# Designing a minibinder against type-4 uracil-DNA glycosylase

The target is type-4 uracil-DNA glycosylase.

Target sequence: MSFKKLKEKIMNCHNCSLWKKSGAPVLGEGAKNAQAMIVGQNPGKTEEKEGRPFIGRSGKFLDKIFEKHSLNREELYITNVVKHKTPNNRKPTKKEIKACMPYLLEEINLVQPEIVVLLGNVAQEIPREEGITYIETYHPAAALRFPKWREKFEEAFKSFKELYND

Starting binder sequence: SEEEREREELKEDLRYVFQEYAYLLRKGGGASEEERRRMQRLEKRMQDIFERLDDDEDADLLAEAFEALLQ

The two are predicted to dock like this:
């Protein structure tokens, strides 16, 4: 399927009840041929309002980490497992994740990344594909709160950068 | 409002979860395997709460206070 068709399917998706409970879905963004994808859980309030992934507080922290490691956000492809915000920022249910998962798998199929960075427990549950290196770490919303969690988050991105520039 | 009440309940839960987490953490090498698994569950619970309170300034202050208590 093309990115254009995938976008249309996501924008019109009724596969779970989140379309009734929240605003517009948030599409993945970035380079369509990116070497690496960054995958989070679901959009927050700011992302829903602005229509872009990882631009709220968690996204701003993530941008600082990108800058620290000389990673260009525009060269990455950034998305979430679930494309809608959840009510009161609750973790998406297994049903909601399962309903939305096909879109993420198609994003991976279209981008053909060598590396996928999985942010948080929801992202870490995705099916793994041969030929892709997966890096797991905390979600930025959690990582920014404690120095020890932030250190582990930064170490994961150091490891990512070493692979990304090889 | 309902959202404000839920946020305050989450912050209160966070305090209790942190108290138990800090207690187990201070036991150090004396912790049993069951206690280590409980610490992991408590840590995941704190992460979940902080994710839900992503834009909450009081949650930032709580995290700072928690870090000071672990010193």
């Amino acid at each position: 399927m093309s990115f254009k068709k995938l976008k249309e399917k996501i924008m019109n998706c009724h596969n779970c009840s989140l379309w009734k409970k929240s605003g517009a879905p948030v599409l993945g963004e970035g380079a369509k041929n990116a070497q690496a994808m960054i995958v989070g859980q679901n959009p927050g309030k700011t992302e829903e309002k602005e229509g872009r992934p990882f631009i709220g507080r968690s996204g701003k922290f993530l941008d600082k980490i990108f800058e620290k490691h000389s990673l260009n956000r525009e060269e990455l492809y950034i998305t979430n497992v679930v494309k809608h915000k959840t009510p009161n920022n609750r973790k998406p249910t297994k049903k909601e994740i399962k309903a939305c998962m096909p879109y993420l798998l198609e994003e991976i199929n279209l981008v053909q990344p060598e590396i996928v960075v999985l942010l948080g427990n929801v992202a870490q549950e995705i099916p793994r594909e041969e030929g892709i290196t997966y890096i797991e770490t905390y979600h930025p919303a959690a990582a920014l709160r404690f120095p020890k969690w932030r250190e582990k988050f930064e170490e994961a991105f150091k490891s990512f950068k070493e692979l990304y520039n090889d | 409002s309902e959202e404000e009440r839920e946020r305050e309940e989450l912050k209160e839960d966070l305090r209790y979860v942190f108290q138990e987490y800090a207690y187990l953490l201070r036991k150090g090498g004396g912790a049993s395997e069951e206690e280590r698994r409980r610490m992991q569950r408590l840590e995941k619970r704190m992460q979940d709460i902080f994710e839900r309170l992503d834009d909450d300034e009081d949650a930032d202050l709580l995290a700072e206070a928690f870090e000071a208590l672990l010193q």

All structures and effects on binding described here come from computer prediction, and none from a laboratory experiment.

1. Taking the starting binder as the baseline, would you rate the binder substitutions K44R and E67L together as positive, negative or null for predicted affinity? Positive, most likely. On helix 2, R44 only grazes target N121, as the lysine did. On helix 3, L67 rests against target P147, as the glutamate did. The contacts shift elsewhere: binder E43 trades a hydrogen bond to target W149 for a salt bridge with target K148, and binder E3 meets target N88. The gain cannot be assigned to either substitution, and both enter the baseline.

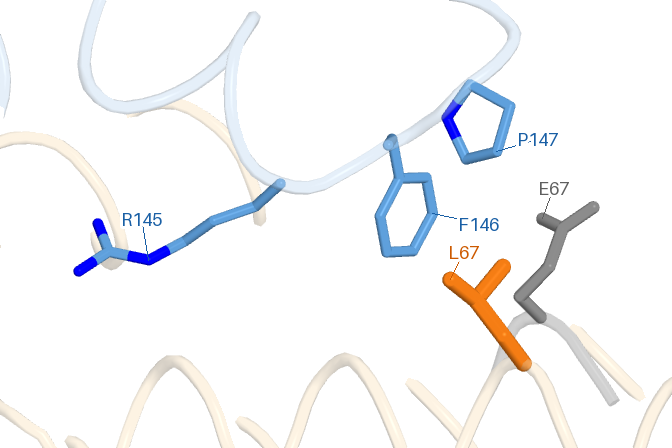
E67L beside target R145, F146 and P147, with the old side chain in gray, the new one in orange and target residues in blue. These views use one predicted model apiece and draw its polar contacts as dashes; the description keeps to bonds found in a majority of the models.

2. Is the variant with F50Y and E57Q predicted to be the better binder? No, it is predicted to be far worse, and the baseline stands. F50, on helix 2, lies against target R145 and W149 and makes a backbone hydrogen bond to that arginine. Tyrosine loses the bond and the tryptophan contact, touching target R145 and F146 instead. Position 57, on helix 3, goes from a marginal contact with target R57 to no lasting one. The added hydroxyl may fit poorly among these largely nonpolar surfaces, though the charge lost at 57 could also contribute.

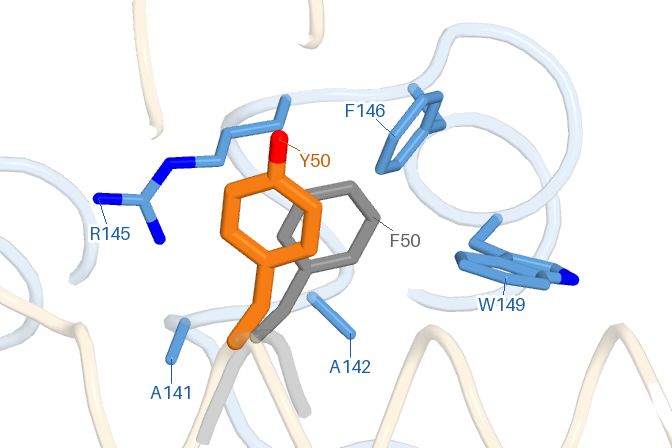
F50Y with target A141, A142, R145, F146 and W149.

3. Do Y21E and A63G give this binder better predicted affinity than the baseline has? No, much poorer affinity is expected, and neither is kept. In the baseline, Y21 on helix 1 only brushes target K148, and A63 on helix 3 only brushes target R145. The variant cannot be placed reliably on the target, and such light contacts do not explain why. The binder's own fold may suffer, since glycine tends to destabilize helices and glutamate replaces a large ring with a charge.

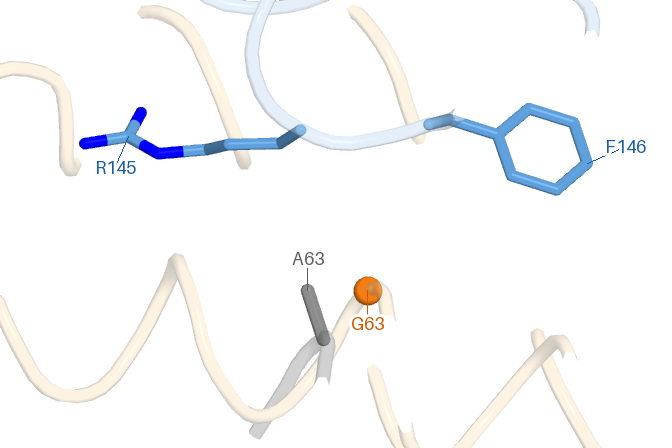
A63G with target R145 and F146.

4. How do Q47V and E51W change modelled binding to the target? They erode it, so both are dropped. Both sit on helix 2. Q47 lies against target Y138, A142 and W149, and the shorter valine no longer reaches the tyrosine. E51 touches target H139 and hydrogen-bonds through its backbone to target N89. Tryptophan still engages these residues and spreads onto target Q41, N42 and P43. That wider contact is not enough to rescue the pair: either the bulky ring is awkward here, or the loss of the glutamine outweighs it.

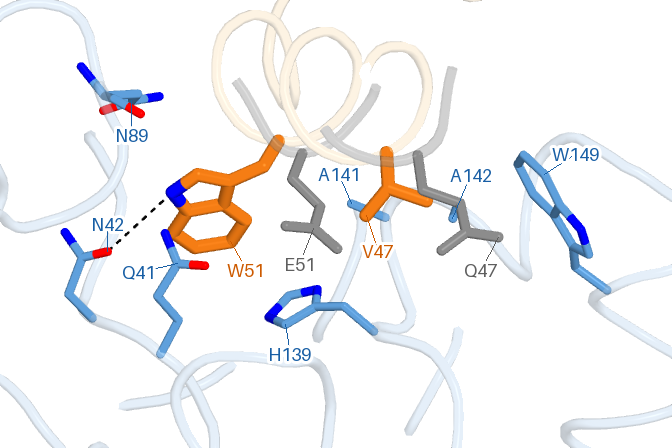
E51W and Q47V with target Q41, N42, N89, H139, A141, A142 and W149.

5. What do E6Q and D55E do to the predicted strength of the complex? They weaken it, and the baseline is unchanged. On helix 1, Q6 keeps the glutamate's hydrogen bond to target N88. In the loop after helix 2, D55 has only glancing contact with target K45 and R57, whereas the longer E55 hydrogen-bonds to the backbone of that arginine. Binder E43 loses its contact with target W149, but the contacts offer no clear cause for the decline.

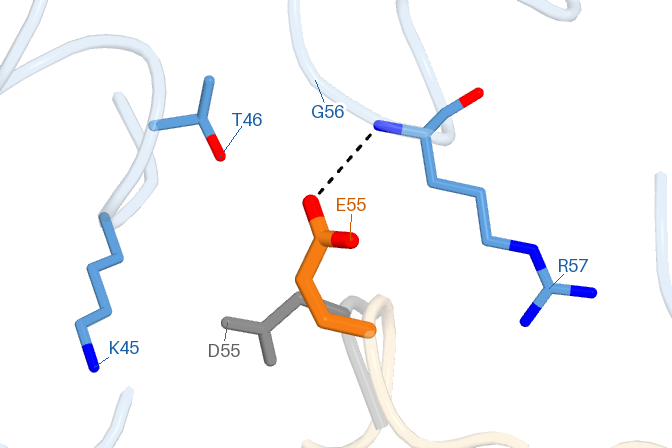
D55E with target K45, T46, G56 and R57.

6. Is this binder improved by E51V and D54E? It appears so in the prediction, and both join the baseline. V51 preserves the contact with target H139 and the backbone bond to target N89. In the loop, D54 hydrogen-bonds to target S58, touches target A141 and makes a backbone bond to target R145. E54 keeps all of this, adds a bond to the backbone of S58, and lies along target R57 with a backbone bond to it. The extra methylene plausibly gives the carboxylate a better reach, although the valine may share the credit. Binder R44 also settles against target N121.

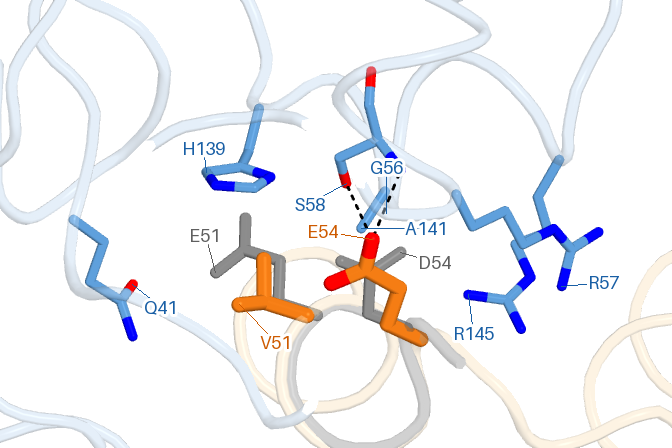
D54E and E51V with target Q41, G56, R57, S58, H139, A141 and R145.

7. Would you rate E54R with D60E as positive, negative or null for predicted affinity? Null, most likely, so the baseline stays. R54 leaves the site around target R57 and S58, hydrogen-bonding instead to target N42 and the backbone of P43 and resting against target G44. On helix 3, D60 forms salt bridges with target R57 and R145, while E60 retains only the R57 bridge. New hydrogen bonds from binder R7 and D55 may help offset the losses. Position 54 evidently need not be acidic if its side chain finds other partners.

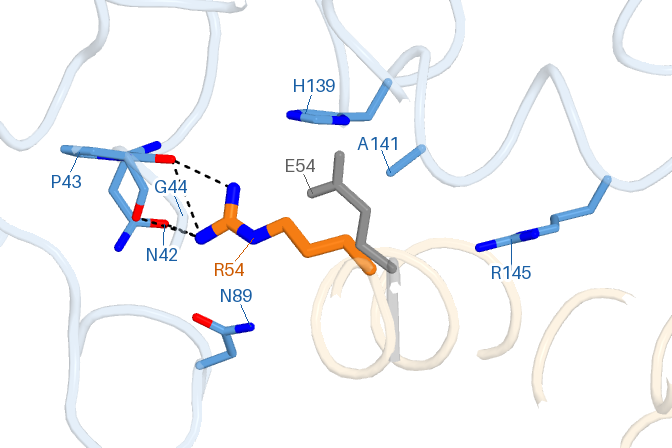
E54R with target N42, P43, G44, N89, H139, A141 and R145.

8. Is the variant with F18M and D48L predicted to be the better binder? No, it is predicted to be worse and is set aside. F18, on helix 1, sits against target F146, which methionine hardly reaches. D48, on helix 2, forms a salt bridge with target K91 and a hydrogen bond to target N121, and leucine can make neither. Binder R44 and Q47 also lose their bonds to target N121. Either the lost aromatic contact or the disrupted polar network could account for the result.

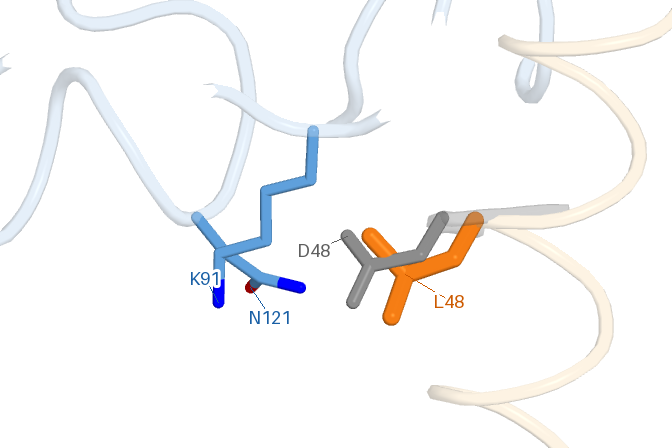
D48L with target K91 and N121.

9. Does D56N give this binder better predicted affinity than the baseline has? No, the expected affinity is about equal, and D56 stays. This loop residue bonds to target R145 through its backbone, while asparagine makes only faint contact there. Because the substitution is made alone, it suggests that neither this bond nor the charge at 56 matters much.

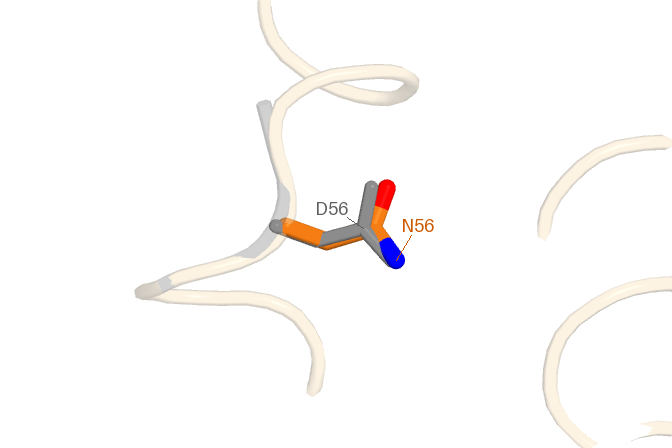
D56N, with no target residue close enough to be drawn.

10. How do F50A and R52F change modelled binding to the target? They erode it, and neither is carried forward. In this baseline F50 nestles among target A142, R145, F146 and W149. Alanine keeps the backbone bond to R145 but otherwise reaches only A142, probably leaving a gap where the ring was. Also on helix 2, R52 lies against target N89 and R90, with a backbone bond to N89. F52 loses that bond and touches target N88 and R90, so it too may contribute to the decline.

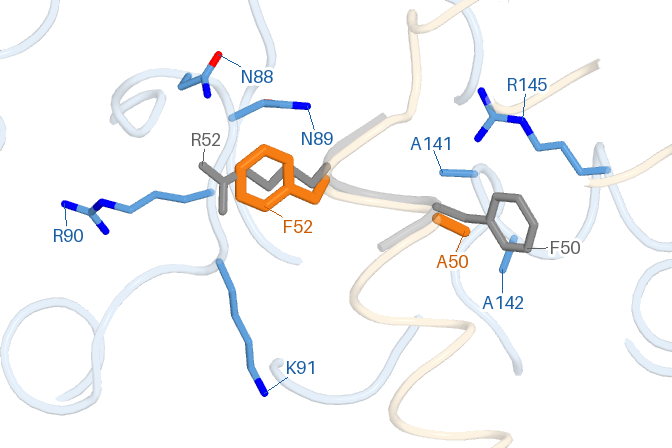
F50A and R52F with target N88, N89, R90, K91, A141, A142 and R145.

11. What do E6Q and F50K do to the predicted strength of the complex? They weaken it greatly, and both are discarded. The baseline has E6 bonded to target N88 and F50 in its cluster, but the variant has no dependable binding arrangement. Lysine would put a positive charge beside target R145 and remove the ring that meets target F146 and W149. That is a plausible cause, though E6Q also appears in the weaker design 5 and cannot be cleared.

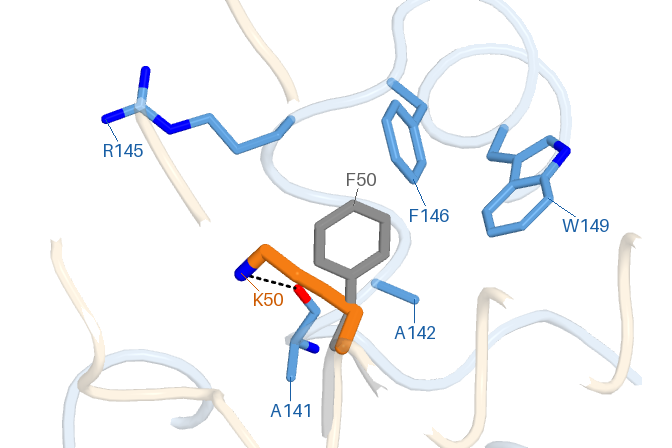
F50K with target A141, A142, R145, F146 and W149.

12. Is this binder improved by L53F? It appears not; predicted binding is much the same, and L53 remains. At the end of helix 2, leucine and phenylalanine both bond to target R145 through the backbone, which probably explains the tolerance. Some other contacts lapse without evident cost, including binder E6 with target N88 and binder F50 with target W149.

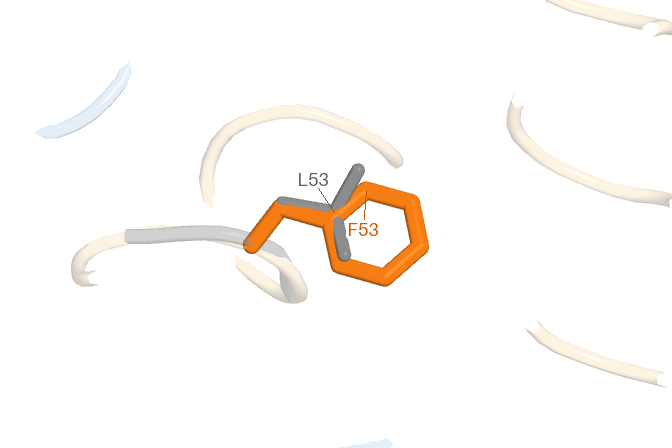
L53F, with no target residue close enough to be drawn.

13. Would you rate R44H with E54G as positive, negative or null for predicted affinity? Negative, most likely, so the baseline holds. H44 still touches and hydrogen-bonds to target N121, but loses the arginine's salt bridge with target E125. G54 keeps only the backbone bond to target R145, giving up target R57, S58 and A141. Binder V51, R52 and L53 lose backbone bonds as well. Unlike R54 in design 7, glycine has no side chain to find new partners and may loosen the loop, though its effect is not separated from that of H44.

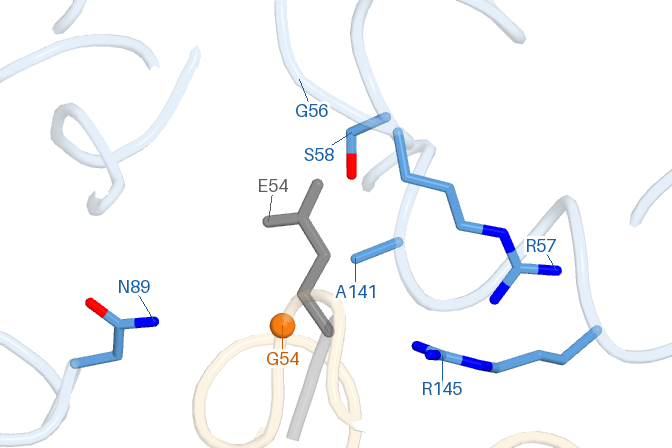
E54G with target G56, R57, S58, N89, A141 and R145.

14. Is the L67D variant predicted to be the better binder? Yes, it is predicted to be better, and it becomes the baseline. Aspartate lies against target F146 and P147 just as leucine does. The gains are elsewhere: binder Y21 hydrogen-bonds to target W149, binder L25 meets target K148, and binder E43 leans on target Y138. Position 67 therefore need not be hydrophobic. Its own contacts do not explain the gain, though a shorter, polar side chain may let the binder seat slightly differently.

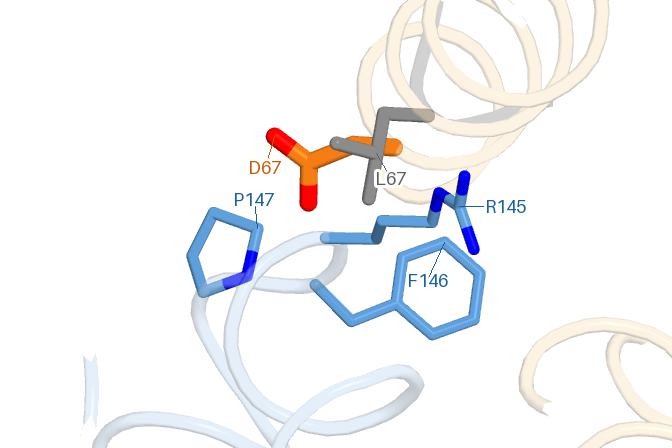
L67D with target R145, F146 and P147.

15. Do G30R and E64L give this binder better predicted affinity than the baseline has? No, about equal affinity is expected, and neither is adopted. Position 30, in the loop after helix 1, and position 64, on helix 3, make no persistent contact with the target before or after, which fits the neutral result. Binder F18 slips off target F146 without an apparent penalty.

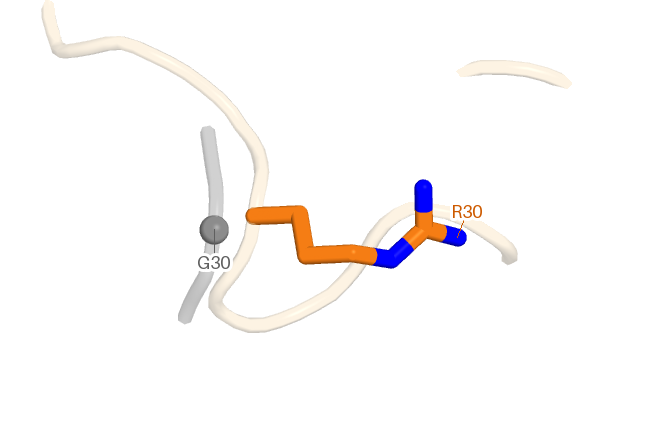
G30R, with no target residue close enough to be drawn.

16. How does D60N change modelled binding to the target? It erodes it, so D60 is retained. The salt bridges with target R57 and R145 give way to a hydrogen bond to R145 alone. Binder F50 also loses its backbone bond to target R145, and binder E54 no longer rests on target R57. Asparagine is nearly the same size as aspartate and is the only substitution, so the missing negative charge is the likely cause. This agrees with design 7, where E60 keeps the charge and predicted binding holds.

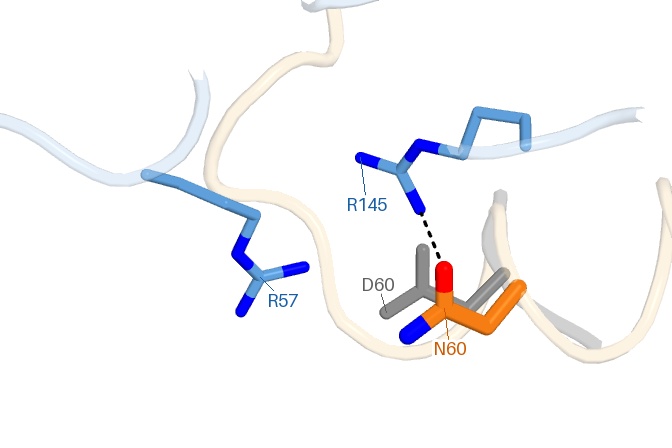
D60N with target R57 and R145.

The best overall is design 14, which differs from the start by K44R, E51V, D54E and E67D. It is predicted to bind far better than the starting binder, and its interface is modelled with confidence.

Final binder sequence: SEEEREREELKEDLRYVFQEYAYLLRKGGGASEEERRRMQRLERRMQDIFVRLEDDEDADLLAEAFDALLQ

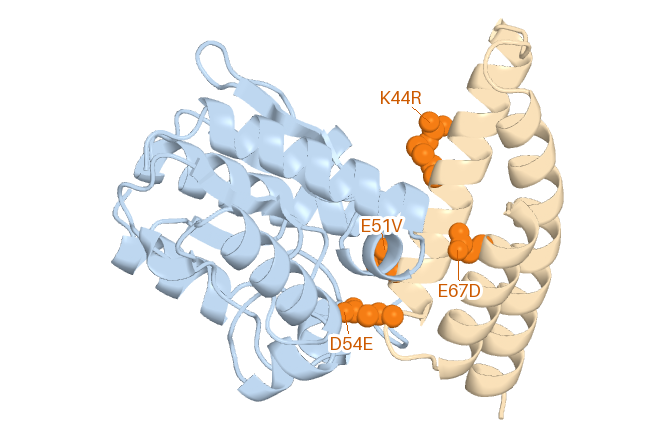
The whole final complex, with the target in pale blue, the binder in pale orange and the side chains that differ from the start as orange spheres.

Against this target, the predictions favor a nonpolar center flanked by acidic and polar contacts. Binder F50 sits among target A142, R145 and W149, with binder F18, M46 and F66 covering target F146. Every design that replaces F50, whether with tyrosine, alanine or lysine, fares worse, although each also carries another substitution. The clearest charge preference is for an acid at binder position 60, facing target R57 and R145.

Around that center, the predictions favor a long polar side chain at binder position 54, with glutamate reaching target R57 and S58 in the best design. They also favor keeping binder R44, Q47 and D48 around target N121 and K91, a compact valine at 51 beside target H139, and binder R52 against target N89 and R90, though these preferences all come from paired substitutions. At binder position 67, aspartate is preferred to leucine. Binder positions 30, 53, 56 and 64 tolerate the substitutions tried. The changes to avoid are neutralizing D60 and replacing F50, and the paired results also caution against a hydrophobic residue at 48, tryptophan at 51, glycine at 54 or 63, and glutamate at 21.